# Design review: a 92-residue minibinder against a Bacillales exonuclease domain

The target is an exonuclease domain-containing protein from Bacillales.

Target sequence: MNYIIFDLEATCWENDRTKQNEIIEIGAVKLNENLAVIGEFQTFIKPKLNPILSDFCKKLTSISQKEVDQAPSFGEAISHFQNWIGSEYHLCSWGFYDKKQLKIKYSSKYLIG

Starting binder: MSLEEALKDAKIYPYMAKLKLLMKARRAKSRGEYDPKIKEKYREIGKKMEKIYEEMVKAVKKAYEKKGDKFTYYDFEKIASEYEKKFEEALQ

Predicted starting complex, target first:
């Protein structure tokens, strides 16, 4: 069973609570049972609800408007990520670790808020 | 929870921190901003992360020595939570 170490970046605003955060980058590393790196994954994601990144977001994440404008949609990016993950895995990210976890659980949460 | 299980789980944490550093480096490279000085800065952060991992391992071993068979995943998570903060600070 492999370990999928992943991290997400999302749209953000300094002082605007009306905006919904959307995932704009997935980075991940795949480790085998011996904790050796056997794969890497990265994709940007084009935000749907607020397609123009705030200046705050660009400063905080260092992600440019061009990078998200040229990126796949959320649905496409998640499909590519799920295919790369494969089957029978543990998901690992900050504050979340579950050896029994078999599937991705962070899909639309960041899009809807 | 066995000590072997706790140490294996502890080894995941530096990988989570290194992934954040890798993503920062990739963005800098795509913008032509990954000069030799910034590359060296990220190498030094990586060295700090390895030192933090070594301290985490010692903390897990020390807690296990105190509790033995009573050491639980909850005890591990308390230690891991403290060290997550240290990894985050090193990324600043």

Every structure and every verdict on binding below is computed, not measured.

## M16I, A25I and E84R

The starting design is the first incumbent. On the binder's first helix, Met16 lies against target Ile5, Cys92, Ser93 and Trp94, while Ala25 makes no lasting contact. Glu84, on the third helix, rests on target Trp94. The variant carries all three mutations, and its predicted affinity is essentially unchanged, so the incumbent stays. Ile16 keeps Ile5, Ser93 and Trp94 but loses Cys92. Ile25 still touches nothing, and Arg84 stays on Trp94. A hydrogen bond from binder Ser30 to target Glu67 disappears. Isoleucine is also greasy, which probably explains why most of the contacts at 16 survive.

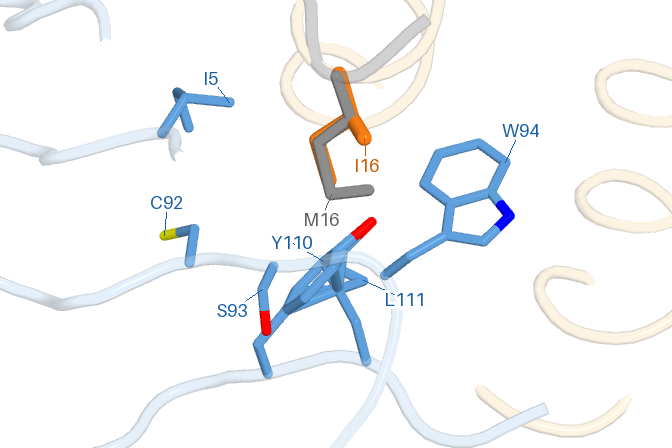
M16I in close-up, with the old side chain gray, the new one orange and target residues including Ile5, Cys92, Ser93 and Trp94 blue. These views use one predicted model apiece and draw its polar contacts as dashes; the text follows the consensus of the predictions, so the two can differ.

## Y15H, R31K and E84Q

On the first helix, Tyr15 covers target Leu31 and its side chain hydrogen-bonds to the backbone of Leu35; Arg31 lies on target Ser62. Glu84 again sits on Trp94. Together the three mutations are computed to be favorable, and the variant becomes the incumbent, carrying His15, Lys31 and Gln84 forward. His15 keeps both of the tyrosine's contacts and adds target Ile5. Lys31 now hydrogen-bonds to the backbone of Ser62, and Gln84 stays on Trp94. The whole binder also shifts on the target, so the gain can't be assigned to any one mutation.

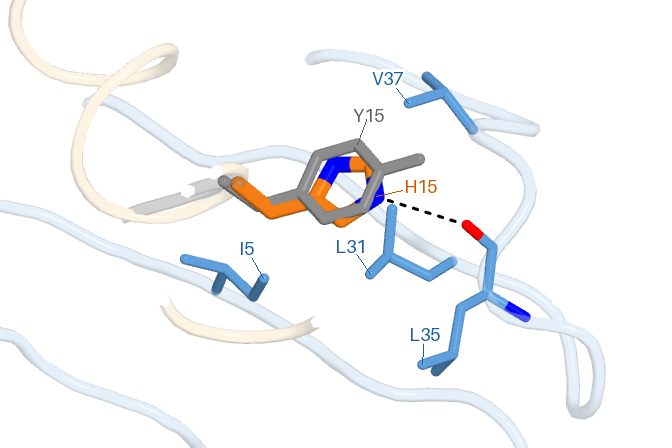
Y15H in close-up, with target Ile5, Leu31, Leu35 and Val37.

## K20M and E65K

Lys20, on the first helix, touches target Asp7 and Trp94 and forms a salt bridge with Asp7. Glu65, on the second helix, has no lasting contact. Predicted affinity decreases for this pair, and the incumbent stays. Met20 holds on to Trp94 but leaves Asp7, and Lys65 contacts nothing. Binder Leu19 also loses Asp7, and Lys31 loses its hydrogen bond to Ser62. The likely cost is the missing positive charge opposite Asp7, though two mutations are in play.

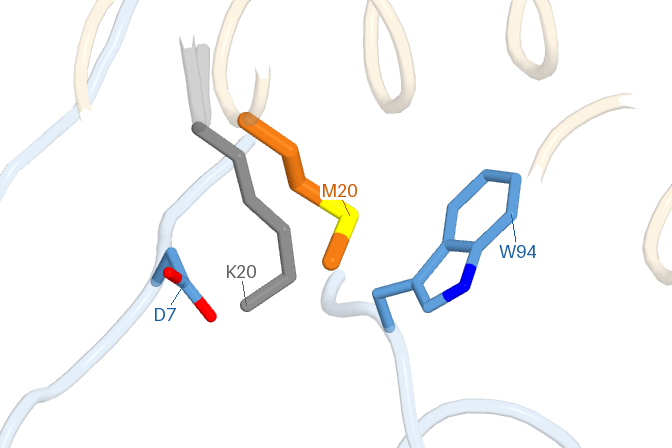
K20M, from the variant that also carries E65K, beside target Asp7 and Trp94.

## K20M alone

Here the same lysine, with its salt bridge to target Asp7 and its contact with Trp94, is replaced with no other mutation. The change is computed to be unfavorable, and the incumbent remains. Met20 this time touches both Asp7 and Trp94, so what goes missing at this position is the salt bridge. Binder Met23 loses Asp7, Arg26 loses a salt bridge with target Glu40, and Lys31 again loses Ser62. This isolates the mutation: contact without charge appears not to be enough beside Asp7.

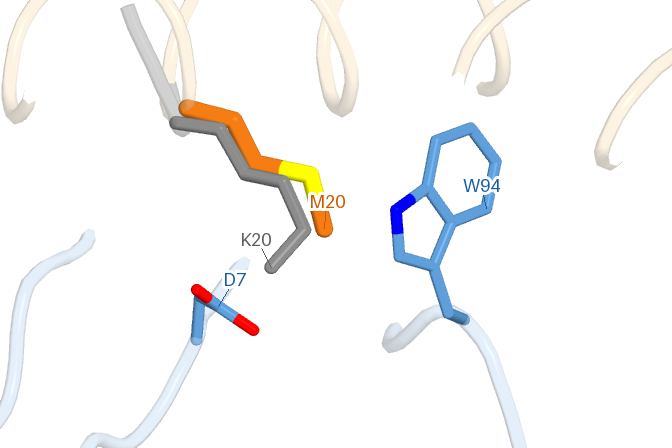
K20M as a single mutation, beside target Asp7 and Trp94.

## K11R, M23V and E77L

Lys11 and Met23 are on the first helix, Glu77 on the third. Lys11 lies on target Leu35, Met23 reaches Asp7, Glu25 and Gly27, and Glu77 only grazes target Lys99. Predicted affinity decreases sharply, and the incumbent stays. Arg11 keeps Leu35, Leu77 touches nothing, and Val23 is left with a faint contact to Glu25. Valine is shorter than methionine and probably can't span the same surface, but the three mutations are not separated.

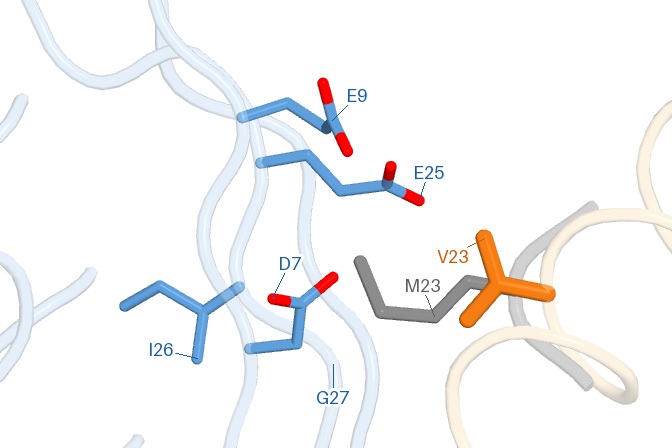
M23V in close-up, with target Asp7, Glu9, Glu25, Ile26 and Gly27.

## K20M and E77A

Lys20 still pairs with target Asp7 and leans on Trp94, and Glu77 still has its marginal contact with Lys99. The variant replaces both, and the combination is computed to be unfavorable; nothing is carried forward. Met20 keeps only Trp94, and Ala77 touches nothing. Elsewhere, binder Met23 loses Asp7, Arg26 loses its salt bridge with Glu40, and Phe87 on the third helix loses Trp94. Losing the charge pair with Asp7 fits this result, as it does the single mutation.

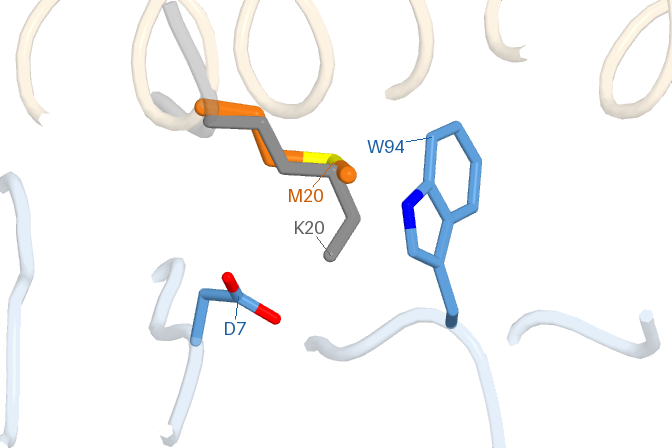
K20M, from the variant that also carries E77A, beside target Asp7 and Trp94.

## R26W

Arg26, on the first helix, forms a salt bridge with target Glu40 and lies on Gln42. The only mutation is to tryptophan. Predicted affinity increases, and Trp26 joins the incumbent. The new side chain covers Gly27, Glu40, Phe41 and Gln42. Nearby, binder Leu22 gains Glu40, and Arg27 gains Glu25 and Phe44 while losing Ser62. Here the broad aromatic surface seems to be worth more than the salt bridge it replaces.

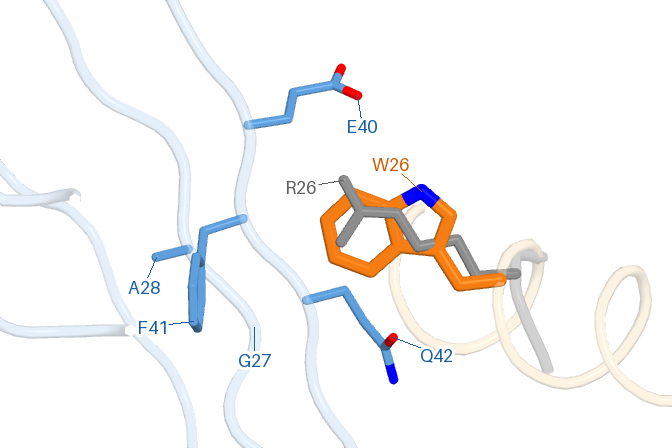
R26W in close-up, with target Gly27, Ala28, Glu40, Phe41 and Gln42.

## L22F and M23A

These neighbors sit on the first helix. Leu22 touches target Glu40, and Met23 covers Asp7, Glu25 and Gly27. With both replaced, the variant is computed to be strongly unfavorable, and the incumbent holds. The model no longer places the binder reliably, so no new contacts can be read. One side chain grows and the other shrinks, which may upset the fit along this stretch, but the two effects can't be told apart.

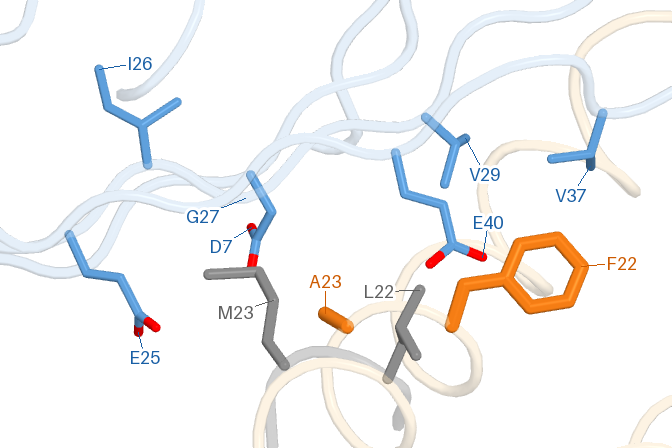
L22F and M23A in close-up, with target residues including Asp7, Glu25, Gly27, Val29 and Glu40.

## D9L and K11E

Both positions lie near the start of the first helix. Asp9 has no lasting target contact, and Lys11 rests on target Leu35. This pair is computed to be favorable, and Leu9 and Glu11 both enter the incumbent. Leu9 now touches target Leu111 and Ile112, while Glu11 stays on Leu35. Binder Met16 gains Cys92, and Ile12 gives up Ile5. A greasy side chain meeting two greasy target residues is the most visible improvement, though the contribution of K11E remains unknown.

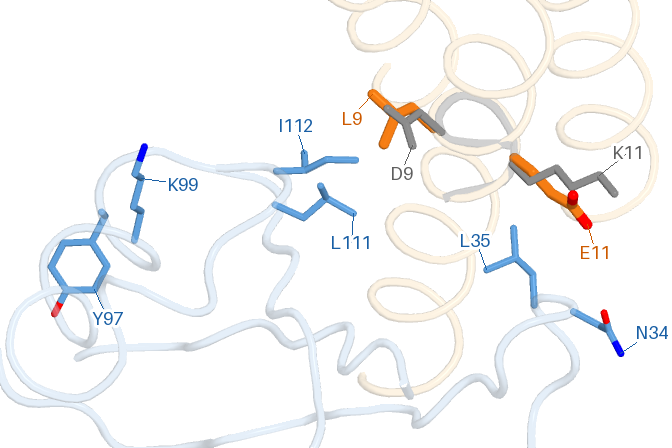
D9L and K11E in close-up, with target residues including Leu35, Leu111 and Ile112.

## K8R, M16W and R27Y

All three residues are on the first helix. Lys8 hydrogen-bonds to target Tyr3 and to the backbone of Glu33, and also touches Leu35. Met16 covers Ile5, Cys92, Ser93, Trp94 and Ile112. Arg27 forms salt bridges with Glu9 and Glu25, hydrogen-bonds to the backbone of Thr61, and lies against Phe44 and Ile63. Predicted affinity decreases sharply, and the incumbent stays. No dependable placement remains from which to read contacts. Tyrosine can't replace arginine's charge between two acids, a plausible part of the loss.

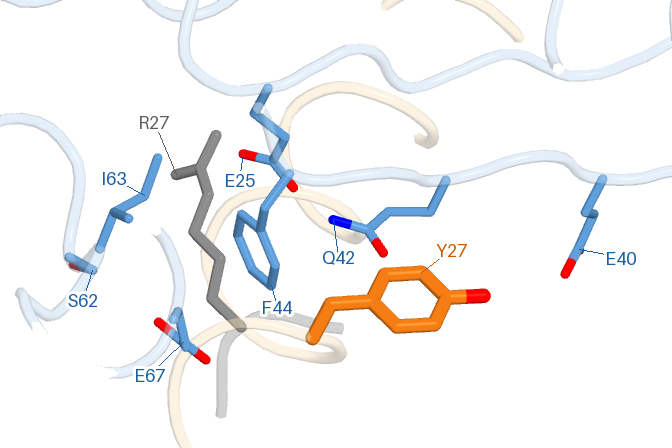
R27Y in close-up, with target residues including Glu25, Phe44, Ser62, Ile63 and Glu67.

## E11H, A17E and W26M

On the first helix, Glu11 touches target Leu35, Ala17 sits on Trp94, and Trp26 covers Glu40, Phe41 and Gln42. The three mutations together are computed to be strongly unfavorable, leaving the incumbent in place. His11 and Glu17 retain their contacts, but Met26 keeps only Gln42. Binder Ile12 and His15 gain Ile5; against that, Lys8 loses its hydrogen bond to Glu33, Leu9 loses Leu111 and Ile12 loses Ile112. Methionine's narrower surface may account for some of the drop.

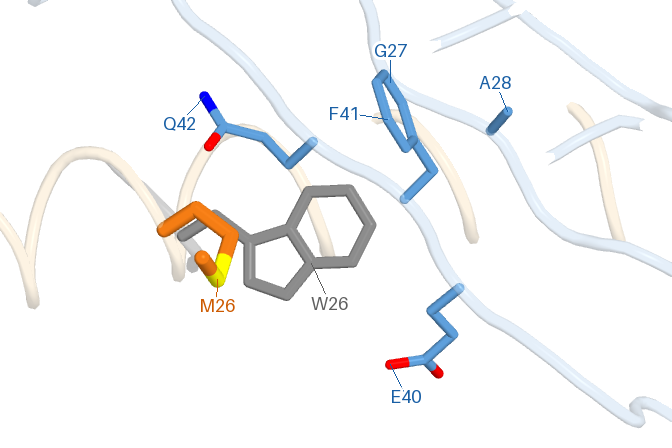
W26M in close-up, with target Gly27, Ala28, Glu40, Phe41 and Gln42.

## L22N and W26L

Leu22 grazes target Val29 and Glu40, and Trp26 spans Glu40, Phe41 and Gln42. They sit one helical turn apart on the first helix, and both are replaced. Predicted affinity decreases sharply; the incumbent is unchanged. Neither Asn22 nor Leu26 makes a lasting contact. His15 gains Ile5, but Leu9 loses Leu111, and binder Tyr13 and Met16 both lose Ile112. Leucine is smaller than tryptophan and probably leaves the Phe41 area uncovered.

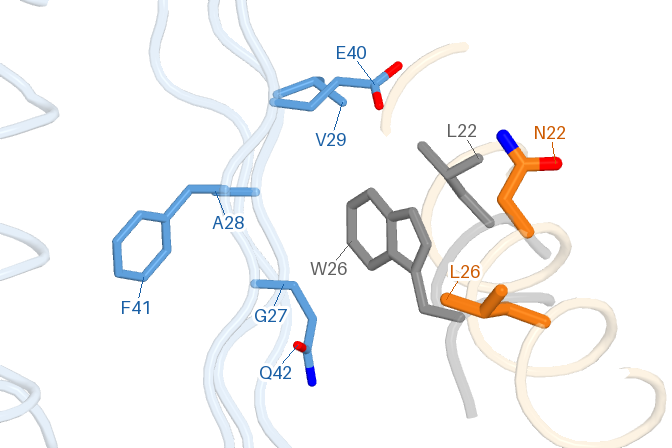
L22N and W26L in close-up, with target Val29, Glu40, Phe41 and Gln42 among the residues drawn.

## K8R, W26R and Q84H

Lys8 bonds to target Tyr3 and the backbone of Glu33, and Trp26 covers Glu40, Phe41 and Gln42. Gln84, on the third helix, lies on Trp94 and hydrogen-bonds to its backbone. This combination is computed to be unfavorable, and the incumbent stays. Arg8 keeps both hydrogen bonds but not the packing against Tyr3 and Leu35. Arg26 forms salt bridges with Glu25 and Glu67 and touches Phe44, while Arg27 and Ser30 lose Phe44. His84 keeps Trp94 without the hydrogen bond. New charge pairs at 26 apparently don't make up for the lost aromatic surface and the other changes.

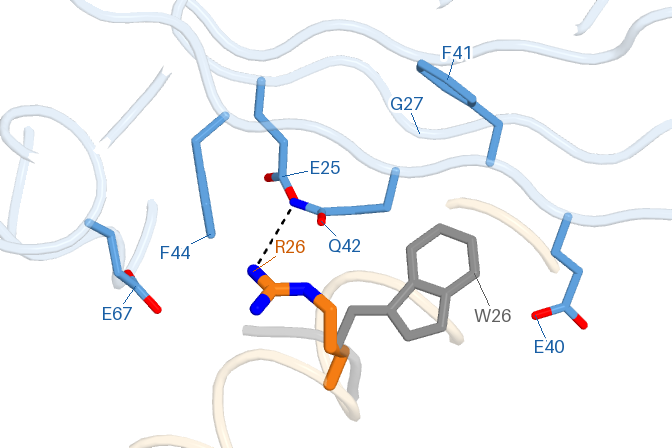
W26R in close-up, with target residues including Glu25, Glu40, Phe41, Phe44 and Glu67.

## E11L and L22K

Glu11 rests on target Leu35, and Leu22 has its light contact with Val29 and Glu40. Both first-helix residues are mutated. Predicted affinity decreases, and neither mutation is kept. Leu11 stays on Leu35, and Lys22 touches Val29 and Glu40 while adding a salt bridge with Glu40. His15 gains Ile5, but Lys8 loses Tyr3, Leu9 loses Leu111 and Ile12 loses Ile112. The local contacts look sound, so they don't explain the result; the losses near the start of the helix may matter more.

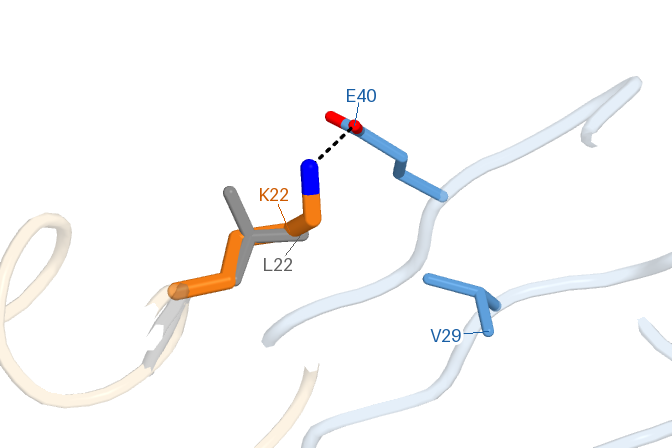
L22K in close-up, with target Val29 and Glu40.

## I12E, K20Y and E88K

Ile12, on the first helix, is surrounded by target Tyr3, Leu35, Cys92 and Ile112. Lys20 keeps its salt bridge with Asp7 and its contact with Trp94, while Glu88 on the third helix touches nothing lasting. The triple variant is computed to be strongly unfavorable, and the incumbent stands. The binder's placement is too uncertain to yield contacts. A charged glutamate among mostly greasy neighbors is a likely problem, and K20Y also removes the positive charge facing Asp7.

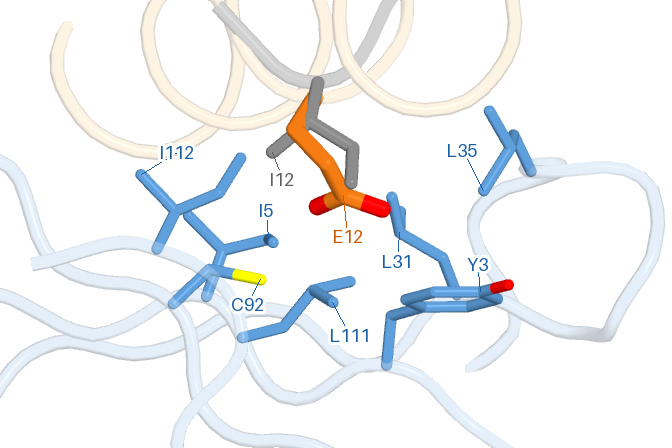
I12E, with the variant laid onto the incumbent's pose, near target residues including Tyr3, Leu35, Cys92 and Ile112.

## K8R, A17L and L19K

On the first helix, Lys8 holds target Tyr3 and Glu33, Ala17 sits on Trp94, and Leu19 nestles against Ile5, Phe6, Asp7, Gly27 and Ala28. Predicted affinity decreases sharply with all three replaced, and the incumbent stays. Again the model gives no trustworthy placement. Putting a charged lysine where leucine meets Ile5, Phe6 and Ala28 is a probable contributor, but the other two mutations can't be cleared.

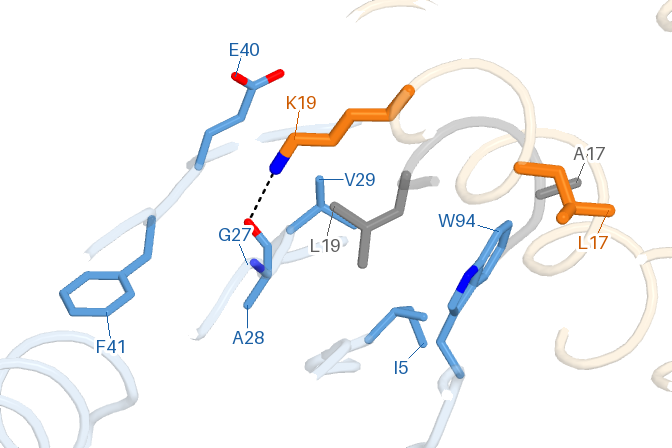
A17L and L19K in close-up, with target residues including Ile5, Gly27, Ala28 and Trp94.

## E11R and L19F

Glu11 touches target Leu35; Leu19 fills the area around Ile5, Phe6, Asp7, Gly27 and Ala28. Both are on the first helix. This pair is computed to be strongly unfavorable, and the incumbent is retained. Arg11 stays on Leu35. Phe19 gains Val29 but loses Ile5, and elsewhere Lys8 loses Leu35, Trp26 loses Glu40 and Arg27 loses Glu25. The larger phenylalanine may disturb a close fit, even though it remains greasy.

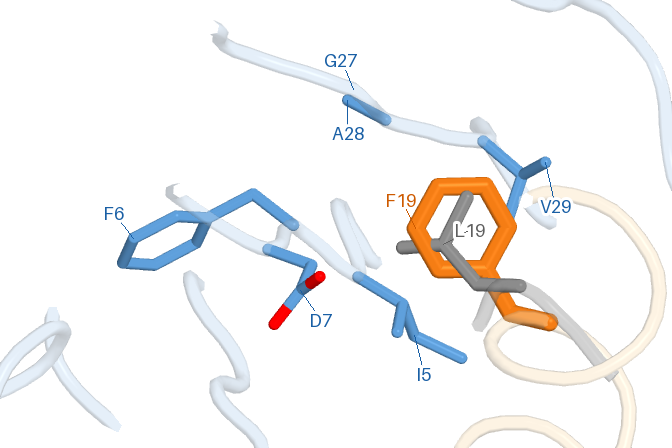
L19F in close-up, with target Ile5, Phe6, Asp7, Gly27, Ala28 and Val29.

## The final design

The overall best is the incumbent with D9L, K11E, Y15H, R26W, R31K and E84Q. Its predicted affinity is far higher than the starting design's, and its interface is modelled with confidence.

Final binder: MSLEEALKLAEIYPHMAKLKLLMKAWRAKSKGEYDPKIKEKYREIGKKMEKIYEEMVKAVKKAYEKKGDKFTYYDFEKIASEYQKKFEEALQ

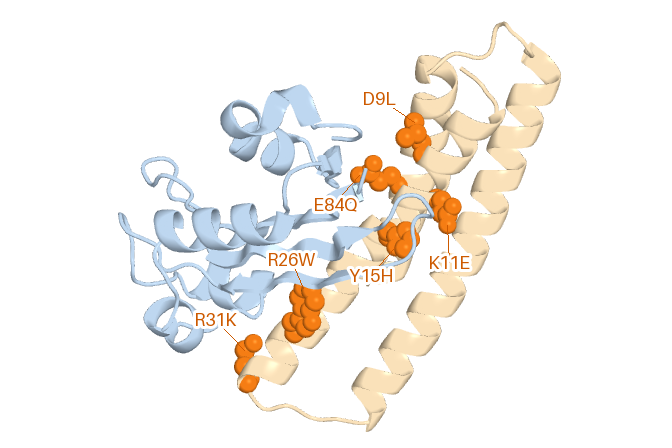
The whole final complex, with the target pale blue, the binder pale orange and the side chains that differ from the start shown as orange spheres.

## What this target wants from a binder

The predictions favor a first helix that carries most of the interface, with Gln84 and Phe87 of the third helix adding contacts at target Trp94.

The clearest lessons come from single mutations. Position 20 favors lysine, whose positive charge meets target Asp7; methionine loses predicted affinity alone and in both pairs. Position 26 favors tryptophan over arginine across Glu40, Phe41 and Gln42. Methionine, leucine and a return to arginine all appear in weaker variants, though never alone.

Other preferences are less certain because mutations came together. Greasy side chains look suited to position 9, near Leu111 and Ile112, and to position 12, near Tyr3, Leu35, Cys92 and Ile112. Leucine at 19 and methionine at 23 seem to fit their surroundings, and every replacement tried there accompanies a sharp loss. Position 16 appears to accept isoleucine about as well as methionine. Arg27 is best kept for its pairing with Glu9 and Glu25, and Lys8 for its bonds to Tyr3 and Glu33. Position 11 touches Leu35 whatever side chain is modelled there, so its preference stays open.

What the predictions advise against is removing positive charge opposite the target's acids, placing charge in the greasy patches, and trimming the broad side chain at 26. A new salt bridge is no guarantee of a gain, as L22K and W26R show in their combinations.